# Side-chain swaps in a minibinder against a bacterial GxxExxY protein

The target is a bacterial GxxExxY protein, and the binder is a helical minibinder of 76 residues.

Target sequence: MCNNEDHDLSWRVIGLAIEVHRQLGPGLLERVYEECLCYELQQAGIPFLRQSRLPLRYKATELNCGFLIDLVIDNSLIVEIKSVDQILPVHEAQLLTHLRLSRIPLGLLMNFNTAVLKDGIRRRRV

Starting binder: MSKFEKMLEIAEELVKRAKTIAEEKGLSEDEIKELAKKFLKILKGLLEFQGLSPEEKKKVIDAYNKMIEELKKELQ

Backbone model:
Amino acid sequence: MCNNEDHDLSWRVIGLAIEVHRQLGPGLLERVYEECLCYELQQAGIPFLRQSRLPLRYKATELNCGFLIDLVIDNSLIVEIKSVDQILPVHEAQLLTHLRLSRIPLGLLMNFNTAVLKDGIRRRRV
Amino acid sequence: MSKFEKMLEIAEELVKRAKTIAEEKGLSEDEIKELAKKFLKILKGLLEFQGLSPEEKKKVIDAYNKMIEELKKELQ
């Protein structure tokens, strides 16, 4: 049974993202949406880490060029931010890889380049 | 990219967004002023979040305001 706090967190974060999208609309660089969402997370008192690096091990060597996660929120939710014409399978595959490697079970892929943000959100669980 | 350079880029993006909205909706000069005030408020909030010096924050705000004035002239 999922923790009630994990469900509440994901909805709180989506609500903040919807507010960012309402204020700005589509068509901006990805960084603008990331900065605004991080601002909203801070104002809401929700802890997060930006641009978290996941180490990549190849054979017995840990490579410094591992994966980079846009946002890890409260150590329990990954958010990947996009501003693209459409979400592609590679974007969803990347999110799943980040979830597996980080051992964080829930992720949101958010494409802000949409008329309605909810249509640009994909949820994945591992 | 430095925090200062990132904030300049965001300011530029907000002005581009204002231009797009103004052109698509045929905004009046007063409506453009109100949109620019809205985006300036957002920019100021982000600037406080970044931990930039007062001097750096002023430079970003001045650049934004200059670009908005240029936008208003371009659309008139």

The target's site includes helical residues Gln23 and Leu24, a loop carrying Gly27, Leu28 and Leu29, and a helical face running from Arg31 to Gln42. Every structure and binding outcome here was computed, and nothing was measured. Each mutant was compared with the current lead, initially the starting binder. Swaps always refer to the binder.

## 1. E13Q + K38R

Binder Glu13, on helix 1, hydrogen-bonded to the backbone of target Leu29 and packed against Leu29 and Val32. Lys38, on helix 2, lay against target Gln23 and bonded to its side chain and backbone.

Predicted binding was stronger, and this mutant became the current lead. Gln13 kept the same contacts, while Arg38 kept only the side-chain bond. A neutral amide may be easier to bury beside hydrophobic residues, but neither swap was tested alone.

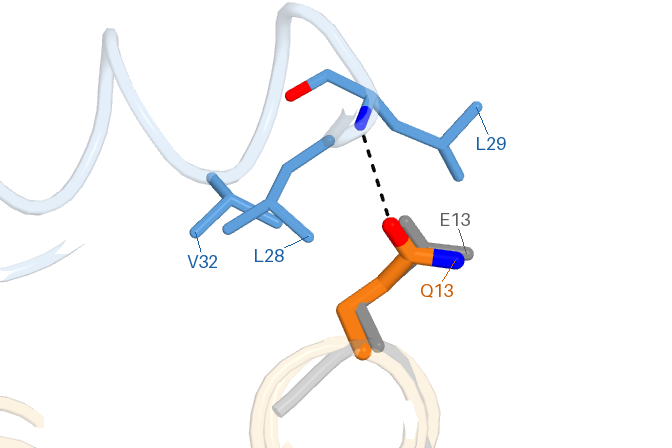
E13Q beside target Leu28, Leu29 and Val32, with the old side chain gray, the new one orange and target residues blue. The close-ups each come from a single predicted structure, whose polar contacts are dashed; the discussion ignores those that don't recur across predictions.

## 2. F49L

Phe49, on binder helix 2, rested on target Cys38, Tyr39 and Gln42. With leucine there, predicted binding weakened. Leu49 still reached Tyr39 and Gln42 but missed Cys38, suggesting that it was too short to cover the patch.

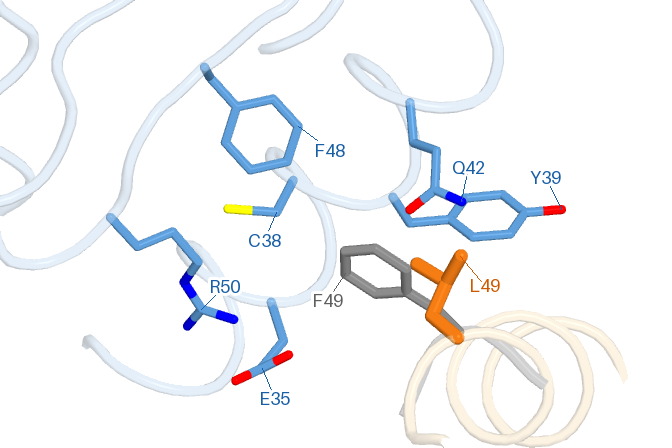
F49L near target Cys38, Tyr39 and Gln42.

## 3. K25R

Lys25, on binder helix 1, had no lasting contact with the target. Predicted binding was essentially unchanged, so the lead stayed. Arg25 made no steady contact either, as expected for a conservative swap outside the interface.

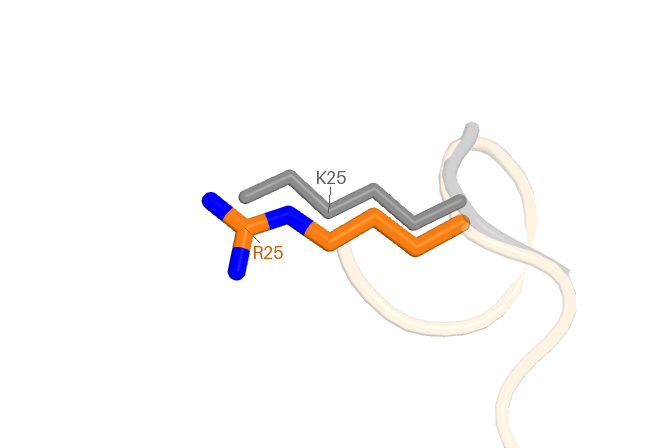
K25R, with no target residue near enough to draw.

## 4. K16Q

Lys16, on binder helix 1, only grazed target Gly27. The swap left predicted binding about level and was not kept. Gln16 lost that faint contact, which apparently contributed little in this design.

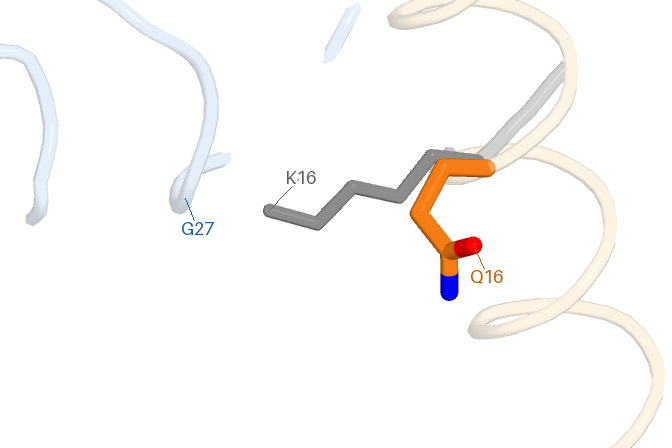
K16Q near target Gly27.

## 5. K6D + F39T

Binder Lys6, on helix 1, lay against target Arg31, while Phe39, on helix 2, brushed target Gln23 and Leu24.

Predicted binding was much weaker. Asp6 formed a salt bridge with Arg31, but Thr39 lost touch with the target. Binder Arg17 also left target Gly25, and Arg38 lost its bond to Gln23. Removing the phenyl ring may have loosened that end of the interface, though the swaps cannot be judged separately.

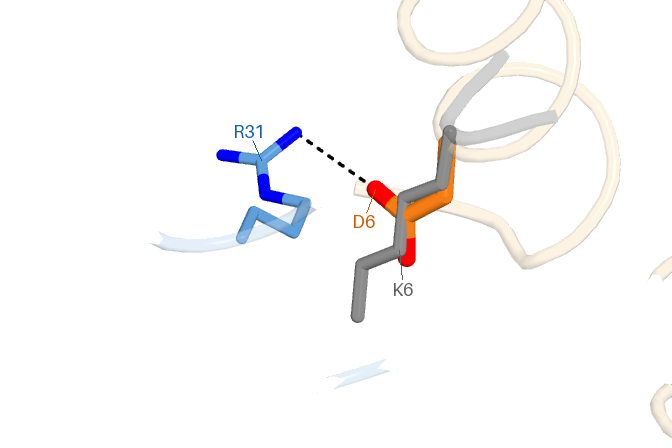
K6D beside target Arg31.

## 6. I10L + K16E

Ile10, on binder helix 1, packed against target Glu35, and Lys16 skimmed Gly27. Predicted binding fell sharply, and no reliable bound arrangement emerged. Leucine's different branching or the charge reversal could be responsible, but there were no dependable contacts to settle it.

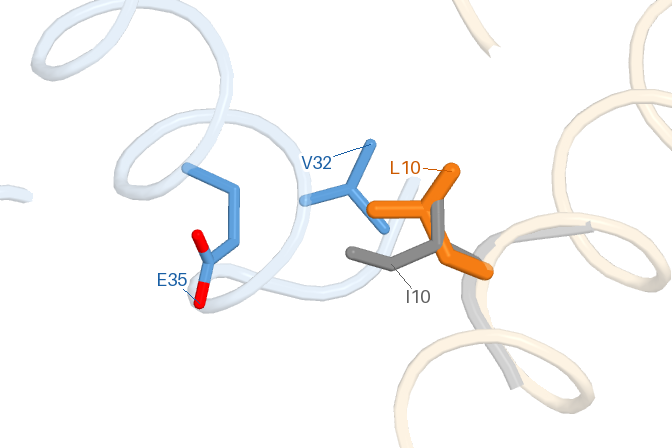
I10L near target Val32 and Glu35.

## 7. E9I + F39Q

Glu9, on binder helix 1, packed on target Leu29 and formed a salt bridge with Arg31. Phe39 lightly touched target Gln23 and Leu24.

The pair gave weaker predicted binding. Ile9 hardly reached Leu29, Gln39 made no steady contact, and Arg38 lost its hydrogen bond. Binder Lys6 gained a salt bridge to target Glu35 but also approached the like-charged target Arg50. Losing either the Arg31 pairing or the ring could explain the decline.

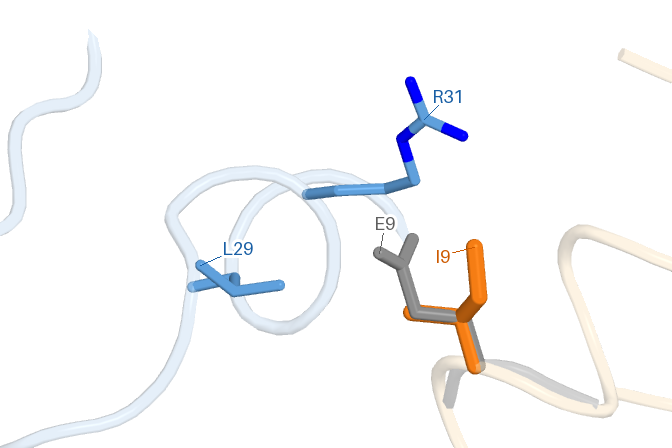
E9I beside target Leu29 and Arg31.

## 8. R17M

Arg17, on binder helix 1, hydrogen-bonded to the backbone of target Leu24 and lay across Leu24, Gly25 and Leu28. Methionine made predicted binding far weaker. Met17 touched only Leu28, so it may have kept much of arginine's bulk without the hydrogen bond that paid for accommodating it.

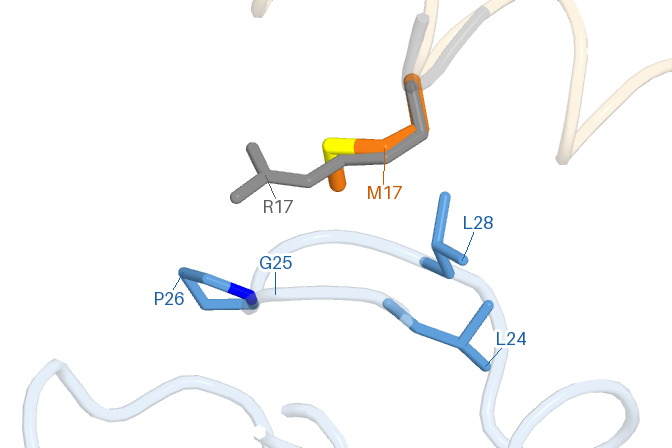
R17M near target Leu24, Gly25 and Leu28.

## 9. E9Q + R38N

Binder Glu9 paired with target Arg31 and packed on Leu29, while Arg38 bonded to target Gln23. Predicted binding came out weaker. Gln9 kept the packing but replaced the salt bridge with a neutral hydrogen bond, and the shorter Asn38 no longer held Gln23. Either loss might have mattered.

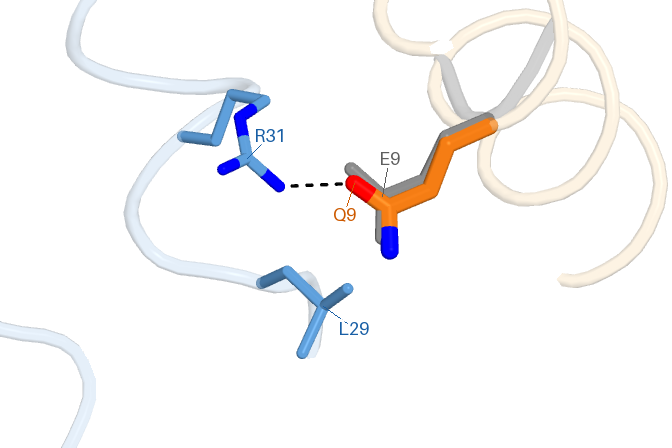
E9Q beside target Leu29 and Arg31.

## 10. I42V + F49A

Ile42, on binder helix 2, grazed target Gln23, Leu24 and Cys36, and Phe49 covered Cys38, Tyr39 and Gln42.

Shrinking both greatly weakened predicted binding. Val42 lost Leu24, Ala49 scarcely reached Tyr39 and Gln42, and Arg38 let go of Gln23. Uncovering the Tyr39 patch would fit the F49L result, although Val42 may have contributed.

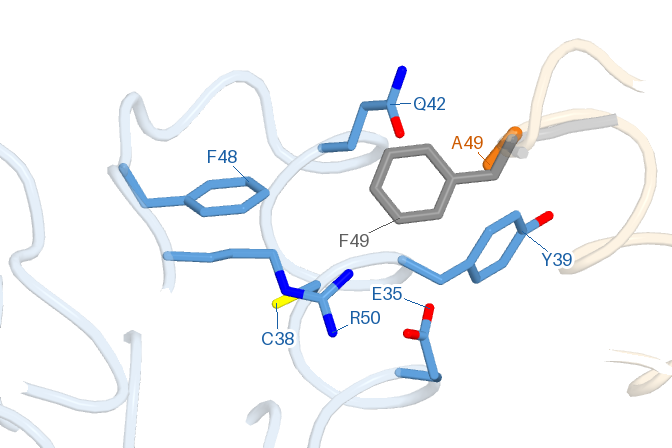
F49A near target Cys38, Tyr39 and Gln42.

## 11. I10F

Binder Ile10 sat against target Glu35. This single swap made predicted binding much weaker. Phe10 packed on target Val32 and Cys36 instead, and binder Lys6 came away from Arg31. The ring was probably too bulky to fit without disturbing its neighbors.

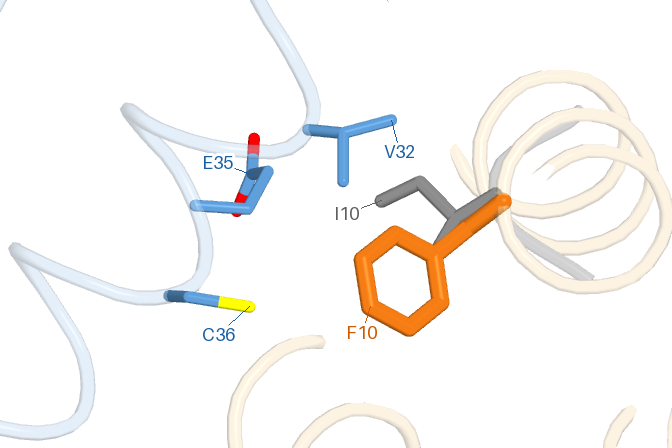
I10F among target Val32, Glu35 and Cys36.

## 12. K6T + F49M

Binder Lys6 lay against target Arg31, and Phe49 packed on Cys38, Tyr39 and Gln42.

Predicted binding strengthened, making this the current lead. Both new residues kept their predecessors' contacts. Threonine removed a positive charge beside Arg31, while flexible methionine reached Cys38, which leucine had missed. Either or both could account for the gain.

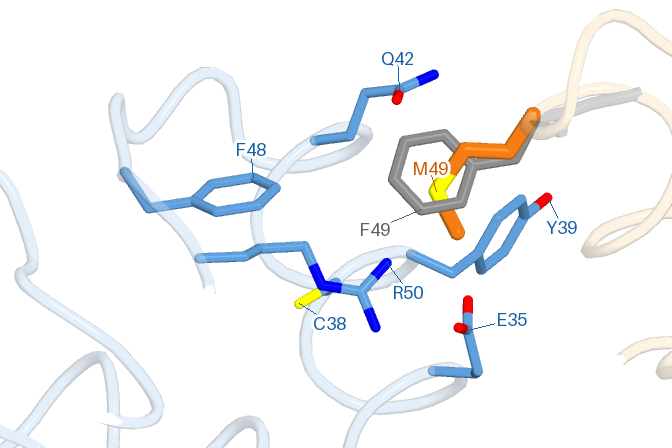
F49M near target Cys38, Tyr39 and Gln42.

## 13. S2T + I10V

Ser2, in the binder's N-terminal loop, had no steady target contact. In the current lead, Ile10 packed on target Val32 and Glu35.

Predicted binding hardly moved, and the mutant was not kept. Thr2 stayed clear of the target, and Val10 touched its partners only lightly. Binder Thr6 and Met7 now packed on Glu35, perhaps compensating for the smaller side chain.

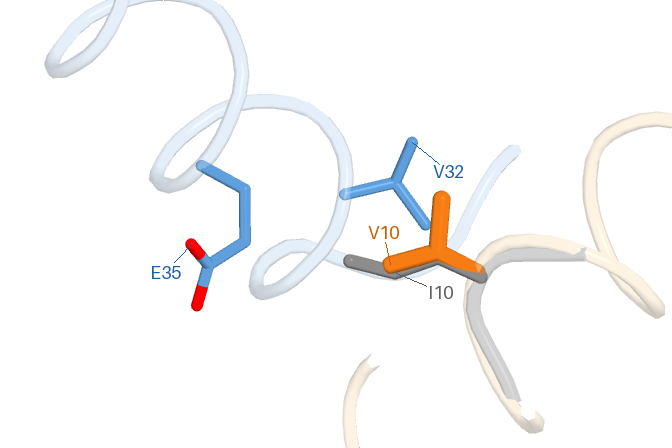
I10V near target Val32 and Glu35.

## 14. R17A + L46G

Binder Arg17 bonded to the target's Leu24 backbone and lay across Leu24, Gly25 and Leu28. Leu46, on helix 2, packed against target Glu35, Cys36 and Tyr39.

Predicted binding was far weaker, with no trustworthy placement of the binder. Glycine removes a hydrophobic side chain and tends to destabilize helices, making L46G a plausible cause, but this pair alone could not show that.

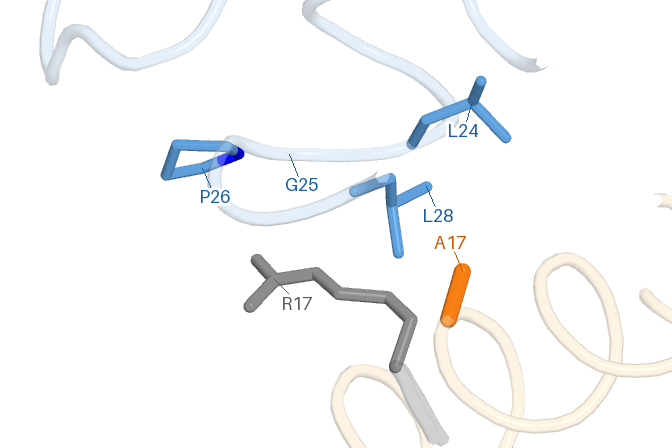
R17A near target Leu24, Gly25 and Leu28.

## 15. E9F + G45W

Binder Glu9 contacted target Leu29 and Arg31, while Gly45, on helix 2, just touched target Tyr39. Predicted binding dropped steeply, and the bound arrangement was uncertain. Phenylalanine cannot form the salt bridge, and tryptophan may have crowded Tyr39 where glycine had left room.

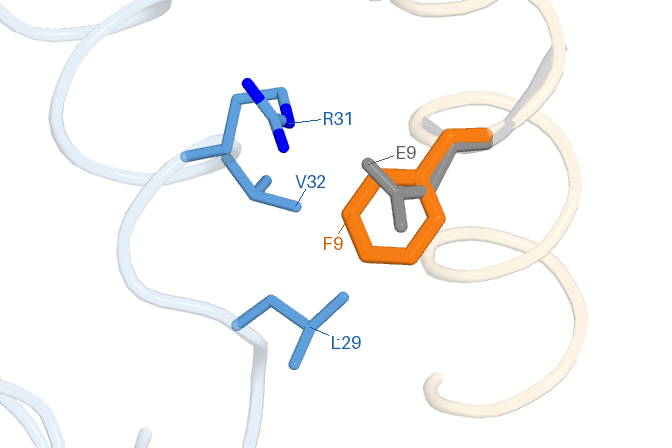
E9F near target Leu29, Arg31 and Val32, with the mutant overlaid on the earlier design's pose.

## 16. T6Y + L46R

Binder Thr6 rested on target Arg31, and Leu46 on Glu35, Cys36 and Tyr39. The result was much weaker predicted binding, again without a credible docked position. Arginine may have put a charge where hydrophobic packing was needed, though the bulky Tyr6 could also have interfered.

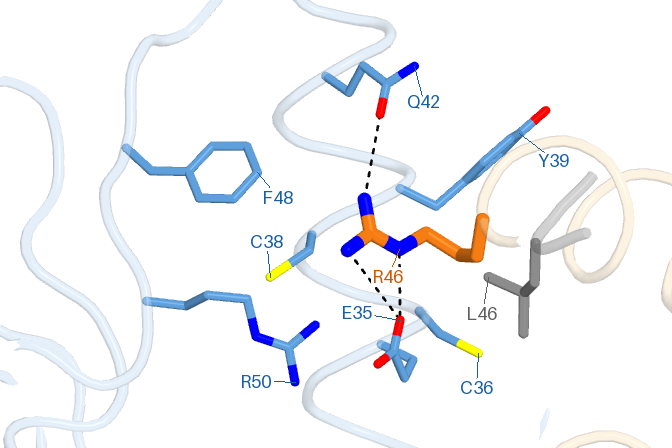
L46R near target Glu35, Cys36 and Tyr39.

## 17. R17A

Binder Arg17 still bonded to the target's Leu24 backbone and packed on Leu24, Gly25 and Leu28. With alanine alone, predicted binding was stronger, and this became the current lead.

Ala17 touched only Leu28, but binder Lys16 now packed on Leu28 too, and Phe39 settled against target Gln23 and Leu24. Meanwhile, Thr6 left target Arg31 and Met49 left Gln42. Alanine may have let this end sit closer, which the bulkier methionine would not, though R17M was tested on an earlier lead. The result also points to L46G as the problem in mutant 14.

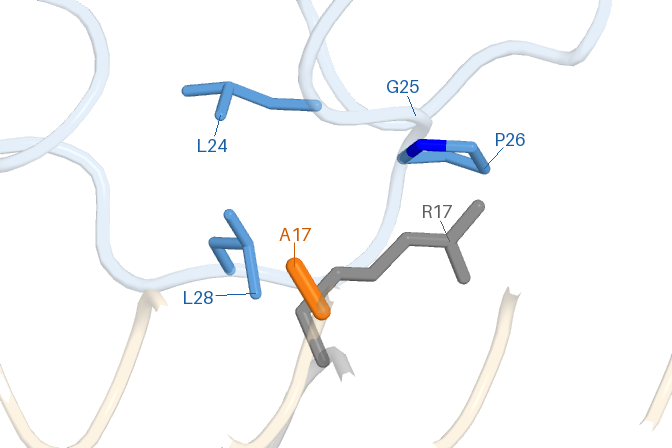
R17A beside target Leu24, Gly25 and Leu28.

## 18. L14V + K16S

Leu14, on binder helix 1, brushed target Leu24. Lys16 now hydrogen-bonded to the backbone of target Gly27 and packed on Leu28.

Predicted binding weakened. Neither shorter residue held a steady target contact, although Met49 regained Gln42. Lys16 may have become more important once Ala17 was present, but the effect of Val14 cannot be separated out.

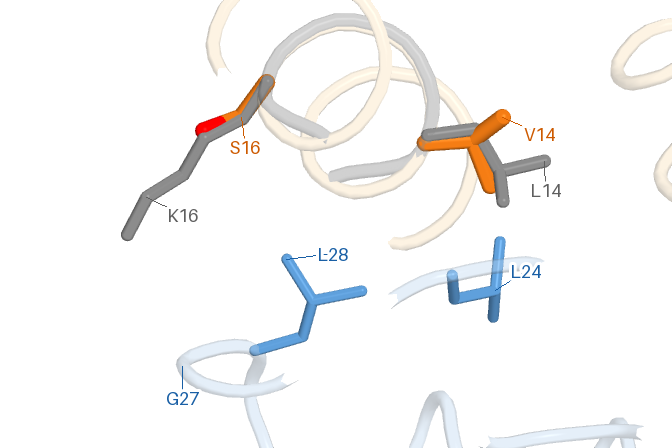
L14V + K16S near target Leu24, Gly27 and Leu28.

## What this target wants from a binder

The best design was mutant 17, carrying K6T + E13Q + R17A + K38R + F49M. Its interface was confidently modelled, and its predicted binding was far stronger than the starting binder's.

Final binder: MSKFETMLEIAEQLVKAAKTIAEEKGLSEDEIKELAKRFLKILKGLLEMQGLSPEEKKKVIDAYNKMIEELKKELQ

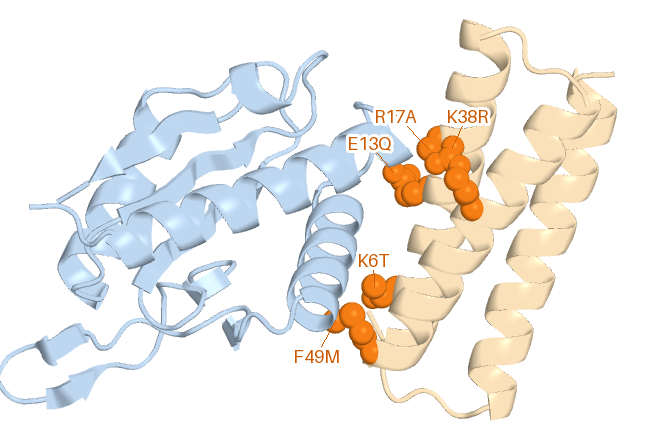
The final complex, with the target pale blue, the binder pale orange and side chains that differ from the start as orange spheres.

On binder helix 1, the predictions favor an acidic Glu9 facing target Arg31 and a compact, branched residue at position 10 against Glu35. The target's loop is held by Gln13 and Lys16, which bond to the Leu29 and Gly27 backbones, and by a small Ala17 against Leu28.

On helix 2, they favor hydrophobic coverage: Phe39 on target Gln23 and Leu24, Leu46 on Glu35, Cys36 and Tyr39, and a side chain at position 49 long enough to span Cys38 and Tyr39, such as methionine. Binder Gln50 adds a hydrogen bond to Glu35, though it was never varied. Thr6 and Arg38 were carried forward but made no steady contact in the final interface.

The clearest swaps to avoid are phenylalanine at 10, methionine at 17 and leucine at 49. With less certainty, because the evidence came from paired swaps, the predictions also disfavor removing Glu9's charge, replacing Phe39 or Leu46, shortening Lys16 beside Ala17, and adding bulk at Gly45.